Sequential mutation of an antibody Fv against a bacterial endonuclease

The target was an endonuclease from Bacteria.

Target sequence: MSRRRKAPTGHVYLIHFQTRYRHAGHYLGFATDLEQRLDQHRAGRGARLLEVVGGAGIGWKVVRVWAGDRAFERTLKRRKKAPKRLCPICRGDTAYDDVDERGLRPPGMDGCGA

Starting antibody Fv, heavy and light chains, each numbered sequentially: VH: QVQLQESGPGLVEPSGTLSLTCAVSGGSIISRYDWTWVRQTPGTGLEWIGEIDFDGDTNYNPSLKSRVTISVDKSKNQFSLKLSSVIAADTAAYYCARIGYSDFPFDYWGQGTLVTVSS VL: DIQMTQSPSSLSASVGDRVSITCRASQNVYQMFNWYQQKPGKAPKLLINAASTLQSGVPSRVSGSGSGTDFTLTISSLQSEDFATYYCQQSVDDVPTFGQGTKVEIK

A model of the two together, with the target as the first chain:
Amino acid sequence: MSRRRKAPTGHVYLIHFQTRYRHAGHYLGFATDLEQRLDQHRAGRGARLLEVVGGAGIGWKVVRVWAGDRAFERTLKRRKKAPKRLCPICRGDTAYDDVDERGLRPPGMDGCGA
Amino acid sequence: QVQLQESGPGLVEPSGTLSLTCAVSGGSIISRYDWTWVRQTPGTGLEWIGEIDFDGDTNYNPSLKSRVTISVDKSKNQFSLKLSSVIAADTAAYYCARIGYSDFPFDYWGQGTLVTVSS
Amino acid sequence: DIQMTQSPSSLSASVGDRVSITCRASQNVYQMFNWYQQKPGKAPKLLINAASTLQSGVPSRVSGSGSGTDFTLTISSLQSEDFATYYCQQSVDDVPTFGQGTKVEIK
């Protein structure tokens, strides 16, 4: 859509899998309501990849959040190795167990339960 | 704290090869970050040349890609730049830098080294 | 390539002045945008990443704002160590590009 209809805005987010599922170590997604989307993923009603990762008993955490739109998500996905290159765990800045998901979210995203 | 230092010949003959090395200290080159080369002239300003990741995969500025090779020497904790078939317009200050994961800033830079293309 | 256009090209100011430098991207770069400071004979130094996040050791008088295509670097009370050239940079795509620079000179 051109400037005549503005694309929905929300958050682009990066999830790191505690261990790989086949070749996948990350999930990059977009949501207009990030907390609702993450609840869907946790319940196994979200993205197919996260459903099968959860079904395999593999934990996951959100490691990055950006304000943006679907076009931003696609831009990041097009960058070579972007999920791994943007991930603080893969870059050695933090350990999986030390990630504070609540610290990554904007204040309005901190509903109940983290 | 990570530190970067460029080294190499400051004078290169036309049609020759510019060859620079960046020594990294205070951190390992192979496991955490990506590494880049940038050059600067008064006429062109700052120009990104290319980058190399910890797997050795490269990405180059399309304007230079046919002449550029960036490589890593893990045993020396160094990465290097070769620019072939140089011309006068390649005269510039050359910097190495580290690329951070937090939205790809160039967060640490070497001091820079001037390379002049002249006979 | 995404063109980054800085304004002004140069400015003269006194210690204590508030200064602002703008940078416009030719297309949306979201928050993937950085500011650098460069003093004569030195390499650029990262001041701000992700449009507004100050690097460690950067004084709080320096701030960045904006998203999308329009970005501003502000120094609220100029000090002698702030006289330098400032560059913006987008990092959204595979070919990072820089602005032409803004030279801040002592009046």
């Amino acid at each position: 859509m051109s400037r005549r209809r503005k694309a929905p805005t929300g958050h682009v987010y990066l999830i790191h899998f505690q261990t790989r599922y086949r070749h996948a170590g990350h999930y990059l997604g977009f949501a207009t309501d990030l907390e609702q989307r993450l609840d869907q993923h946790r319940a196994g009603r979200g993205a197919r990849l996260l459903e099968v990762v959860g079904g395999a008993g593999i934990g996951w955490k959100v490691v990055r959040v950006w304000a943006g739109d679907r076009a931003f998500e696609r831009t990041l996905k097009r960058r070579k190795k972007a999920p791994k290159r943007l991930c603080p765990i893969c870059r050695g800045d933090t350990a999986y167990d030390d990630v504070d998901e609540r610290g990554l979210r904007p204040p309005g995203m901190d509903g109940c339960g983290a | 704290q990570v530190q970067l230092q460029e080294s190499g010949p400051g004078l290169v003959e036309p049609s020759g090869t510019l060859s620079l090395t960046c020594a990294v200290s205070g951190g390992s080159i192979i496991s955490r970050y990506d590494w880049t080369w940038v050059r600067q002239t008064p006429g062109t300003g700052l120009e990104w040349i290319g980058e190399i990741d910890f797997d050795g995969d490269t990405n180059y500025n399309p304007s230079l890609k046919s002449r550029v090779t960036i490589s890593v020497d893990k045993s020396k904790n160094q990465f290097s730049l070769k620019l072939s078939s140089v011309i006068a317009a390649d005269t510039a200050a050359y910097y190495c830098a580290r690329i951070g994961y937090s939205d790809f800033p160039f967060d640490y830079w070497g001091q820079g080294t001037l390379v002049t293309v002249s006979s | 390539d995404i063109q980054m256009t800085q304004s002004p090209s140069s400015l003269s100011a006194s210690v204590g002045d508030r200064v602002s430098i703008t940078c416009r991207a030719s297309q949306n770069v979201y928050q993937m945008f950085n500011w650098y400071q460069q003093k004569p004979g030195k390499a650029p130094k990262l001041l701000i990443n992700a449009a507004s996040t100050l690097q460690s050791g950067v004084p709080s008088r320096v701030s960045g704002s904006g998203s999308g295509t329009d970005f501003t670097l502000t120094i609220s009370s100029l000090q002698s160590e702030d006289f330098a050239t400032y560059y913006c940079q987008q990092s959204v795509d595979d070919v990072p590009t820089f602005g032409q620079g803004t030279k801040v000179e002592i009046k």

All structures and binding outcomes described here were computed predictions; none was measured in an assay.

1. The first design carried a single mutation, heavy-chain D55T in CDR-H2. For the D55T variant, the predicted binding affinity held about steady, and the starting design remained the template. Heavy-chain D55 had formed salt bridges with target K81 and K84, whereas T55 kept only a hydrogen bond to K81. Nearby, heavy-chain D53 lost its salt bridge with K81, but D53 and F54 both gained packing against target R85. The new packing may have offset the lost charge pairing.

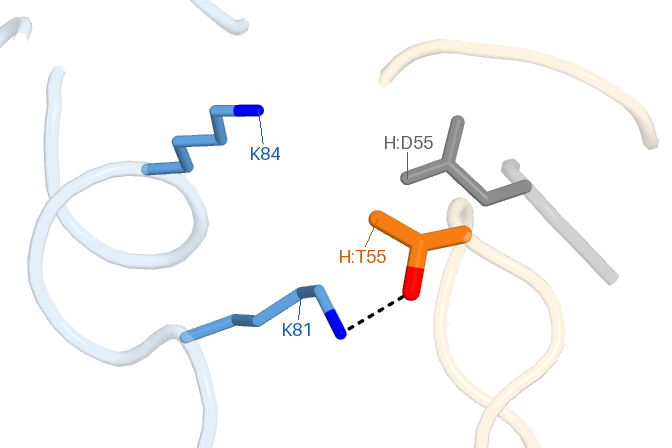
Close-up of heavy-chain D55T near target K81 and K84, with the old side chain in gray, the new one in orange and the target's residues in blue. Here and below, any dashes link polar atoms that lie close in one sampled model; some don't hold up in repeat predictions, and the text doesn't count them.

2. The second design combined heavy-chain D34E (CDR-H1) and D57E (CDR-H2) with light-chain Y30L (CDR-L1) and D93E (CDR-L3). After D34E + D57E + Y30L + D93E, the predicted affinity for the target was far lower, and the template was kept. In the template, heavy-chain D34 paired with target R85 and R91, and D57 paired with K81. Light-chain Y30 packed on D69 and F72 and hydrogen-bonded to both, while the backbone of D93 bonded to R79. The model reached no reliable placement for the mutated binder, so its new contacts cannot be described. Both heavy-chain glutamates kept the negative charge, so charge alone does not account for the result.

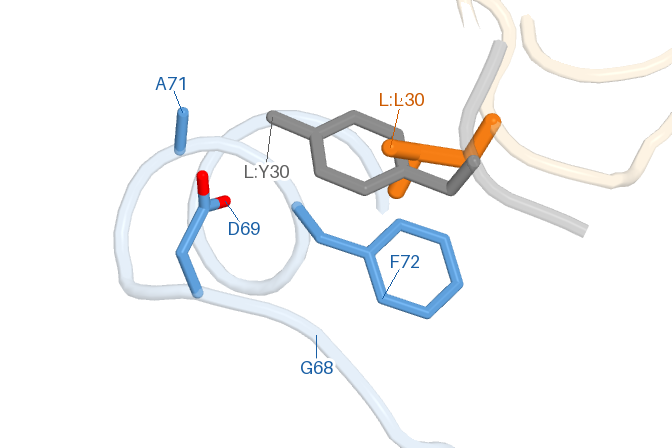
Close-up of light-chain Y30L with target G68, D69, A71 and F72.

3. The third design paired two light-chain mutations, Y30K in CDR-L1 and V92Y in CDR-L3. Introducing Y30K + V92Y into the binder was predicted to lower its affinity for the target by a large margin, and the template stood. Y30 had packed on target D69 and F72 and hydrogen-bonded to D69 and to the backbone of F72. V92 had only slight contact with F72, T75 and R79. Again the modelled complex was too uncertain to show what replaced these contacts. Losing the aromatic ring at position 30 may have contributed, but the two mutations were not separated.

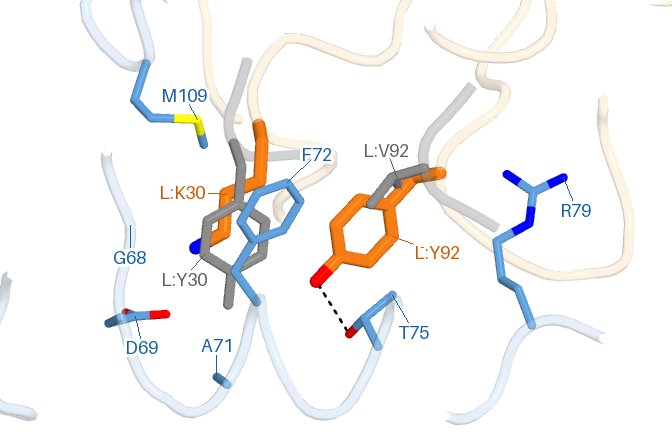
Close-up of light-chain Y30K and V92Y with target G68, D69, A71, F72, T75, R79 and M109.

4. The fourth design carried heavy-chain F54W (CDR-H2), D103E and F104W (both CDR-H3), and light-chain Y30Q (CDR-L1). Predicted binding of the binder after F54W + D103E + F104W + Y30Q was far worse than that of the template, which was retained. W54 still packed on target K84 but lost R91, and E103 kept the salt bridge with R64 but not the hydrogen bond to W66. W104 preserved the contacts of F104 with R79, R85 and L86, adding A82 and a hydrogen bond to the backbone of R85. Q30 kept a hydrogen bond to D69 and packing on F72. So many contacts survived or were gained that they do not explain the size of the decline.

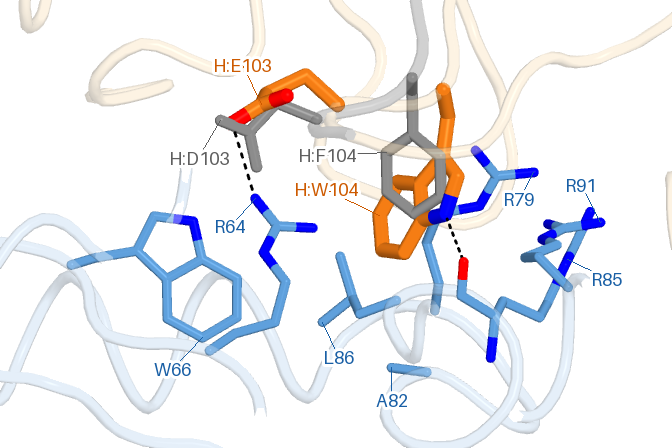
Close-up of heavy-chain F104W and D103E with target R64, W66, R79, A82, R85, L86 and R91.

5. The fifth design joined heavy-chain E51H in CDR-H2 to light-chain Y30V in CDR-L1. Carrying E51H + Y30V, the binder was predicted to be severely impaired in binding relative to the template, which did not change. E51 had formed a salt bridge with target R85, and H51 was left with only marginal contact there. V30 still packed on F72 but lost both of the tyrosine's hydrogen bonds and its contact with D69. Loss of the negative charge opposite R85 is a plausible part of the cause, though the smaller, nonpolar V30 could equally have mattered.

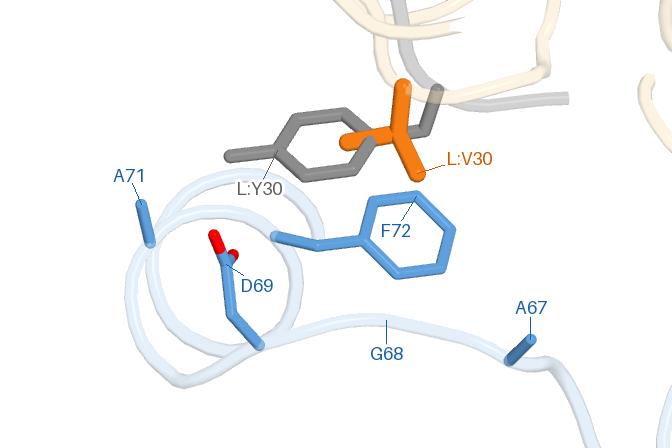
Close-up of light-chain Y30V with target A67, G68, D69, A71 and F72.

6. The sixth design carried heavy-chain Y33K in CDR-H1 and light-chain Y30F in CDR-L1. For the Y33K + Y30F variant, the predicted binding affinity improved, and both mutations were carried into a new template. Heavy-chain Y33 had hydrogen-bonded to target D93; K33 formed a salt bridge with D93 and a hydrogen bond to the backbone of R91. Light-chain F30 gave up the tyrosine's hydrogen bonds but packed on A71, F72 and T75. A positive charge facing D93 and a nonpolar ring on this patch both suit their surroundings, but the predicted gain cannot be divided between them.

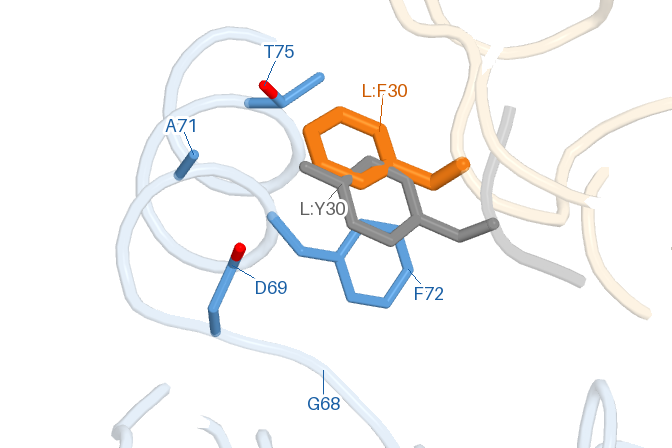
Close-up of light-chain Y30F with target G68, D69, A71, F72 and T75.

7. The seventh design combined heavy-chain F104D in CDR-H3 with light-chain F30L in CDR-L1. After F104D + F30L, the predicted affinity for the target was far lower, and the template was unchanged. F104 had packed on target R79, R85 and L86. D104 formed salt bridges with both arginines but no longer packed on L86. L30 kept F72 and T75 but lost A71. Elsewhere, heavy-chain R32 lost its backbone hydrogen bond to R91, F54 its packing on R91, and D55 its salt bridge with K81. The new charge pairs apparently did not compensate for the lost aromatic surface and these wider losses.

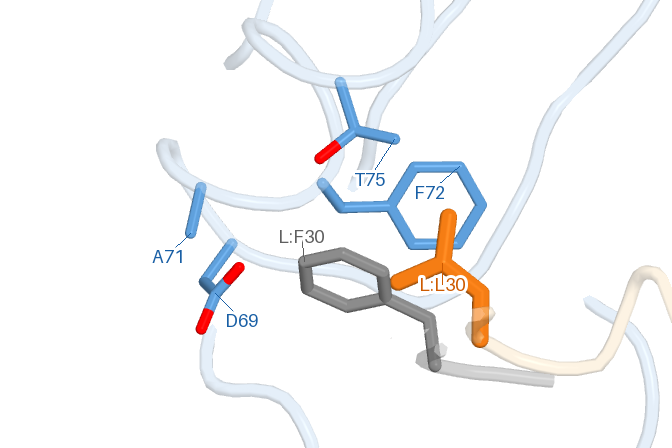
Close-up of light-chain F30L with target D69, A71, F72 and T75.

8. The eighth design tested one mutation, light-chain V95P in CDR-L3. Introducing V95P into the binder was predicted to lower its affinity for the target, so the template was kept. Neither V95 nor P95 made a steady contact with the target. The losses fell on other residues: heavy-chain F54 no longer packed on target R91, light-chain D93 lost its backbone hydrogen bond to R79, and light-chain D94 lost its hydrogen bond to the backbone of K80. Proline restricts the backbone, so an indirect effect on the neighboring loop residues is a reasonable inference.

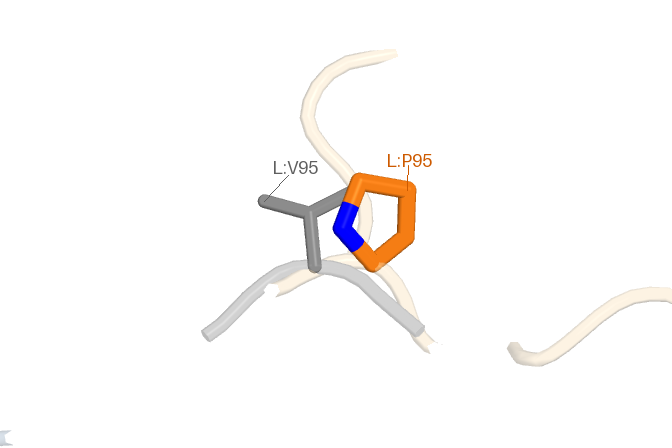
Close-up of light-chain V95P, with no target residue close enough to be drawn.

9. The ninth design carried heavy-chain T58E (CDR-H2) with light-chain F30Y (CDR-L1), V92D and D94E (both CDR-L3). Predicted binding of the binder after T58E + F30Y + V92D + D94E was far worse than that of the template, which remained in place. T58 had made a backbone hydrogen bond to target K80, which E58 lost. Y30 packed on A71 and F72 but not T75, and D92 gained a backbone hydrogen bond to R79. E94 kept its hydrogen bond to the backbone of K80 but lost the salt bridge with R79, although its charge was unchanged. The lost contacts are consistent with the predicted drop in affinity, but no single mutation can be held responsible.

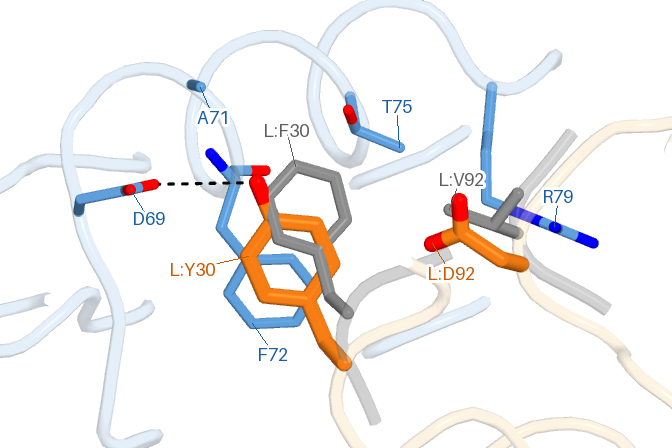
Close-up of light-chain F30Y and V92D with target D69, A71, F72, T75 and R79.

10. The tenth design carried one mutation, heavy-chain D103L in CDR-H3. Carrying D103L, the binder was predicted to be improved in binding relative to the template, and the mutation was carried forward. D103 had formed a salt bridge with target R64 and a hydrogen bond to W66. L103 gave up both and packed on W66 and F72 instead. Heavy-chain D34 gained packing on R85, while R32 lost packing on R91 and light-chain D94 lost its hydrogen bond to the backbone of K80. Because the mutation was made alone, the predicted gain belongs to it; nonpolar contact with two aromatic residues probably outweighed the lost polar ones.

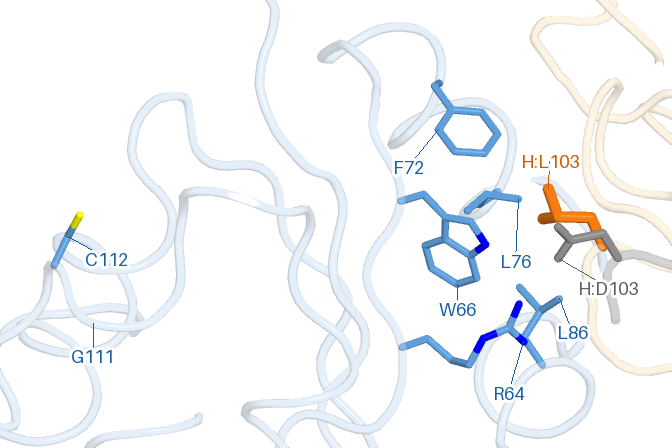
Close-up of heavy-chain D103L with target R64, W66, F72, L76, L86, G111 and C112.

11. The eleventh design combined heavy-chain D34A (CDR-H1), F54I and D57T (both CDR-H2) with light-chain S91A (CDR-L3). For the D34A + F54I + D57T + S91A variant, the predicted binding affinity declined, and the template was retained. D34 had paired with target R85 and R91, but A34 only just reached them. F54 had packed on K84 and R91, and I54 made no steady contact. T57 replaced a salt bridge with K81 by a hydrogen bond and packing, while A91 kept the backbone hydrogen bond to R79. Loss of two negative charges and an aromatic ring beside a basic surface may explain the predicted decline.

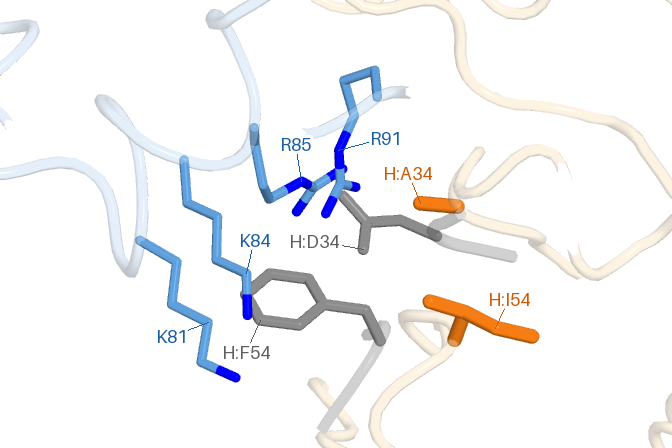
Close-up of heavy-chain D34A and F54I with target K81, K84, R85 and R91.

12. The twelfth design changed two adjacent light-chain residues in CDR-L1, F30W and Q31R. After F30W + Q31R, the predicted affinity for the target was lower, and the template stood. W30 kept the packing of F30 on target A71, F72 and T75 and added a hydrogen bond to D69. Q31 had hydrogen-bonded to the backbone of A67 and packed on F72, but R31 made no steady contact. The visible loss was therefore at position 31, although a cost from the larger W30 cannot be excluded.

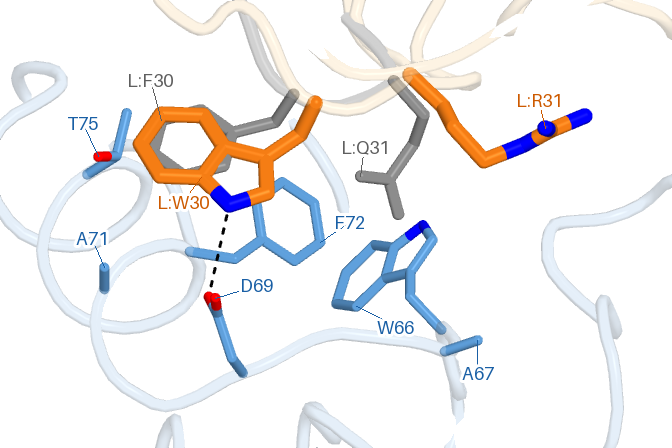
Close-up of light-chain F30W and Q31R with target W66, A67, D69, A71, F72 and T75.

13. The thirteenth design paired heavy-chain R32Y in CDR-H1 with L103F in CDR-H3. Introducing R32Y + L103F into the binder was predicted to lower its affinity for the target, and the template was kept. Y32 retained the backbone hydrogen bond to target R91 and added packing on C90 and R91. F103 kept W66 and F72 and added L86. Against these gains, heavy-chain F54 lost packing on R91, Y101 lost its backbone hydrogen bond to R64, and light-chain Q31 lost its hydrogen bond to the backbone of A67. The bulkier ring at position 103 may have disturbed these neighbors.

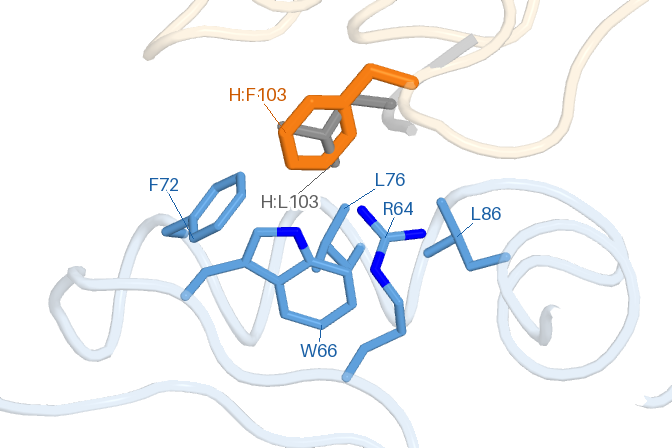
Close-up of heavy-chain L103F with target R64, W66, F72, L76 and L86.

14. The fourteenth design carried heavy-chain D55Y and D57R (both CDR-H2) with light-chain F30M (CDR-L1) and S91Y (CDR-L3). Predicted binding of the binder after D55Y + D57R + F30M + S91Y was far worse than that of the template, which was unchanged. D55 and D57 had each formed a salt bridge with target K81. Y55 packed on K81 and K84 and hydrogen-bonded to K84, but R57 placed a positive charge close to K81. M30 kept only A71, while Y91 retained the backbone hydrogen bond to R79 and packed on it. Repulsion between R57 and K81 is a likely contributor, though not an isolated one.

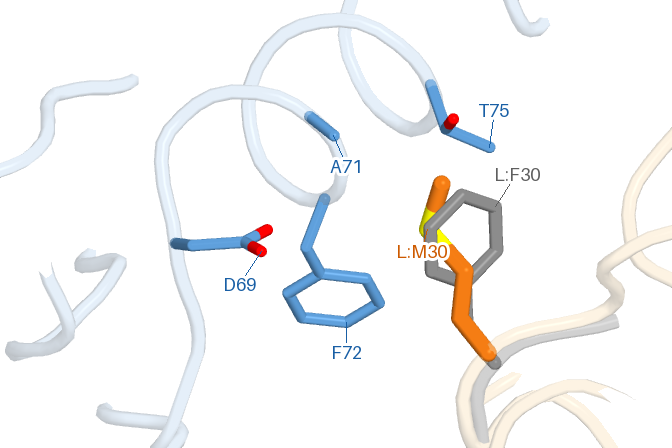
Close-up of light-chain F30M with target D69, A71, F72 and T75.

15. The fifteenth design combined heavy-chain D53Y (CDR-H2), Y101F and L103P (both CDR-H3) with light-chain Q31Y (CDR-L1). Carrying D53Y + Y101F + L103P + Q31Y, the binder was predicted to be impaired in binding relative to the template, which was retained. Y53 exchanged a salt bridge with target K81 for packing on K80, K81 and R85. F101 lost the hydrogen bond to D93 but packed widely, reaching C87, G113 and A114. P103 lost W66 and F72 and touched L86 instead, and Y31 moved from A67 and F72 to M109. Heavy-chain E51 also lost its salt bridge with R85. Reduced charge pairing and the loss of nonpolar contact at W66 and F72 may have outweighed the added packing.

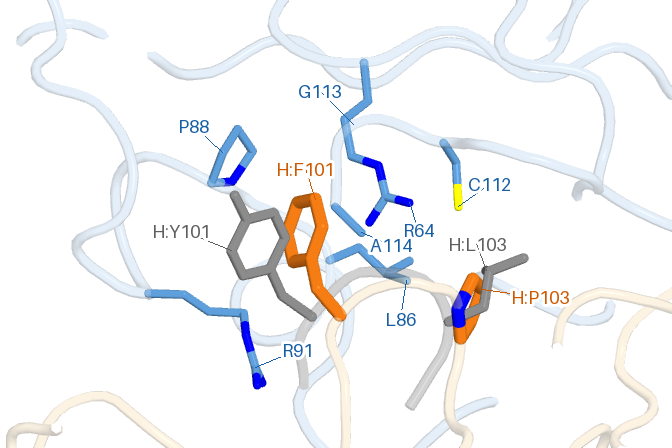
Close-up of heavy-chain Y101F and L103P with target R64, L86, P88, R91, C112, G113 and A114.

16. The sixteenth design carried heavy-chain I29N and R32V (both CDR-H1), Y101S (CDR-H3) and light-chain D94L (CDR-L3). For the I29N + R32V + Y101S + D94L variant, the predicted binding affinity improved, and all four mutations entered the new template. Position 29 made no steady contact before or after. V32 kept the backbone hydrogen bond to target R91 and added packing on it. S101 packed on fewer residues than Y101 but hydrogen-bonded to R64 and D93. L94 lost the salt bridge with R79, heavy-chain D34 lost its pairing with R91, and light-chain D93 lost its backbone hydrogen bond to R79. Removing the like charge of R32 beside R91 may have helped, but the contacts do not clearly account for the predicted gain.

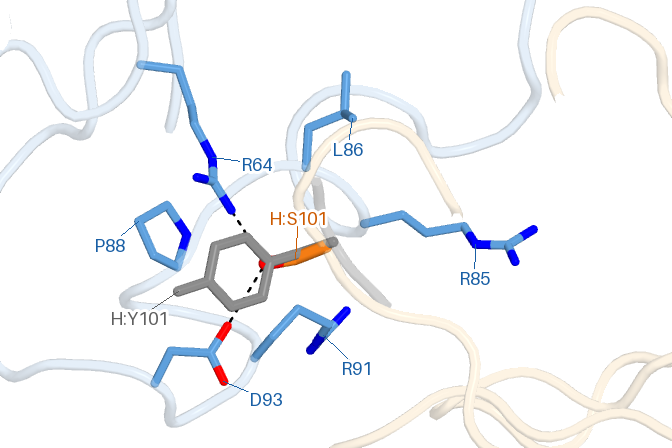
Close-up of heavy-chain Y101S with target R64, R85, L86, P88, R91 and D93.

17. The seventeenth design combined heavy-chain K33P (CDR-H1) with D53S, F54Y and D55G (all CDR-H2). After K33P + D53S + F54Y + D55G, the predicted affinity for the target was lower, and the template was not replaced. K33 had paired with target D93 and hydrogen-bonded to the backbone of R91, but P33 had only slight contact with R91. S53 and G55 lost the salt bridges of both aspartates with K81. Y54 kept K84 and R91 but lost K81 and R85. The removal of three charged side chains matched to the target is the simplest explanation.

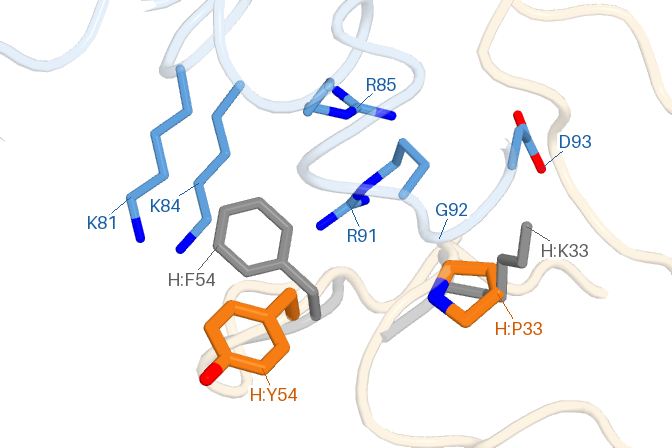
Close-up of heavy-chain F54Y and K33P with target K81, K84, R85, R91, G92 and D93.

The best design overall was thus the template set by the sixteenth. It carried heavy-chain I29N + R32V + Y33K + Y101S + D103L and light-chain Y30F + D94L, and its predicted binding was far better than that of the starting design.

Final sequence: VH: QVQLQESGPGLVEPSGTLSLTCAVSGGSNISVKDWTWVRQTPGTGLEWIGEIDFDGDTNYNPSLKSRVTISVDKSKNQFSLKLSSVIAADTAAYYCARIGSSLFPFDYWGQGTLVTVSS VL: DIQMTQSPSSLSASVGDRVSITCRASQNVFQMFNWYQQKPGKAPKLLINAASTLQSGVPSRVSGSGSGTDFTLTISSLQSEDFATYYCQQSVDLVPTFGQGTKVEIK

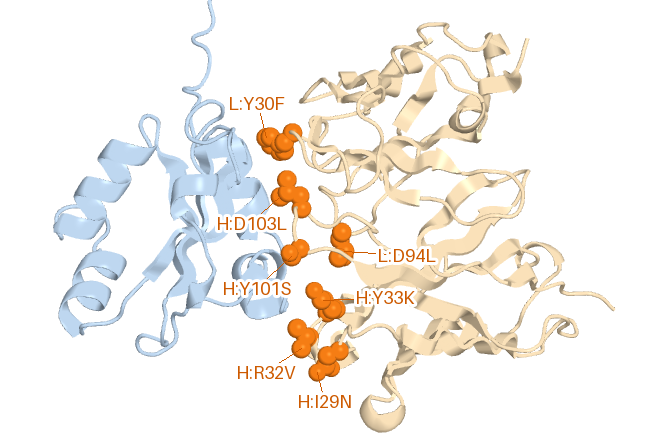
The whole final complex, with the target in pale blue, the binder in pale orange and the side chains that differ from the start as orange spheres.

For this target, the predictions favored a binder that set acidic side chains against a basic surface and nonpolar ones against its aromatic patch. Heavy-chain D34, E51, D53, D55 and D57 faced target K81, R85 and, at times, R91. Designs that removed several of these charges were predicted to fare worse, although D55T alone made little difference. The predictions also advise against a positive charge at position 57, though it was tried only in combination. Heavy-chain K33 suited D93, and its replacement by proline accompanied a predicted decline.

Nonpolar contact mattered most clearly at heavy-chain position 103, where leucine against W66 and F72 was predicted to improve on aspartate in isolation; phenylalanine and proline there appeared only in combinations that ranked lower. Heavy-chain F54 and F104, and a phenylalanine at light-chain position 30, also appeared worth keeping, but their replacements were always tested alongside other mutations. Light-chain Q31 was best left in place on similar evidence. The predictions disfavored proline at light-chain position 95, even though V95 does not touch the target. The benefits of heavy-chain N29, V32 and S101 and light-chain L94 were predicted only as a group, so their separate value remains open.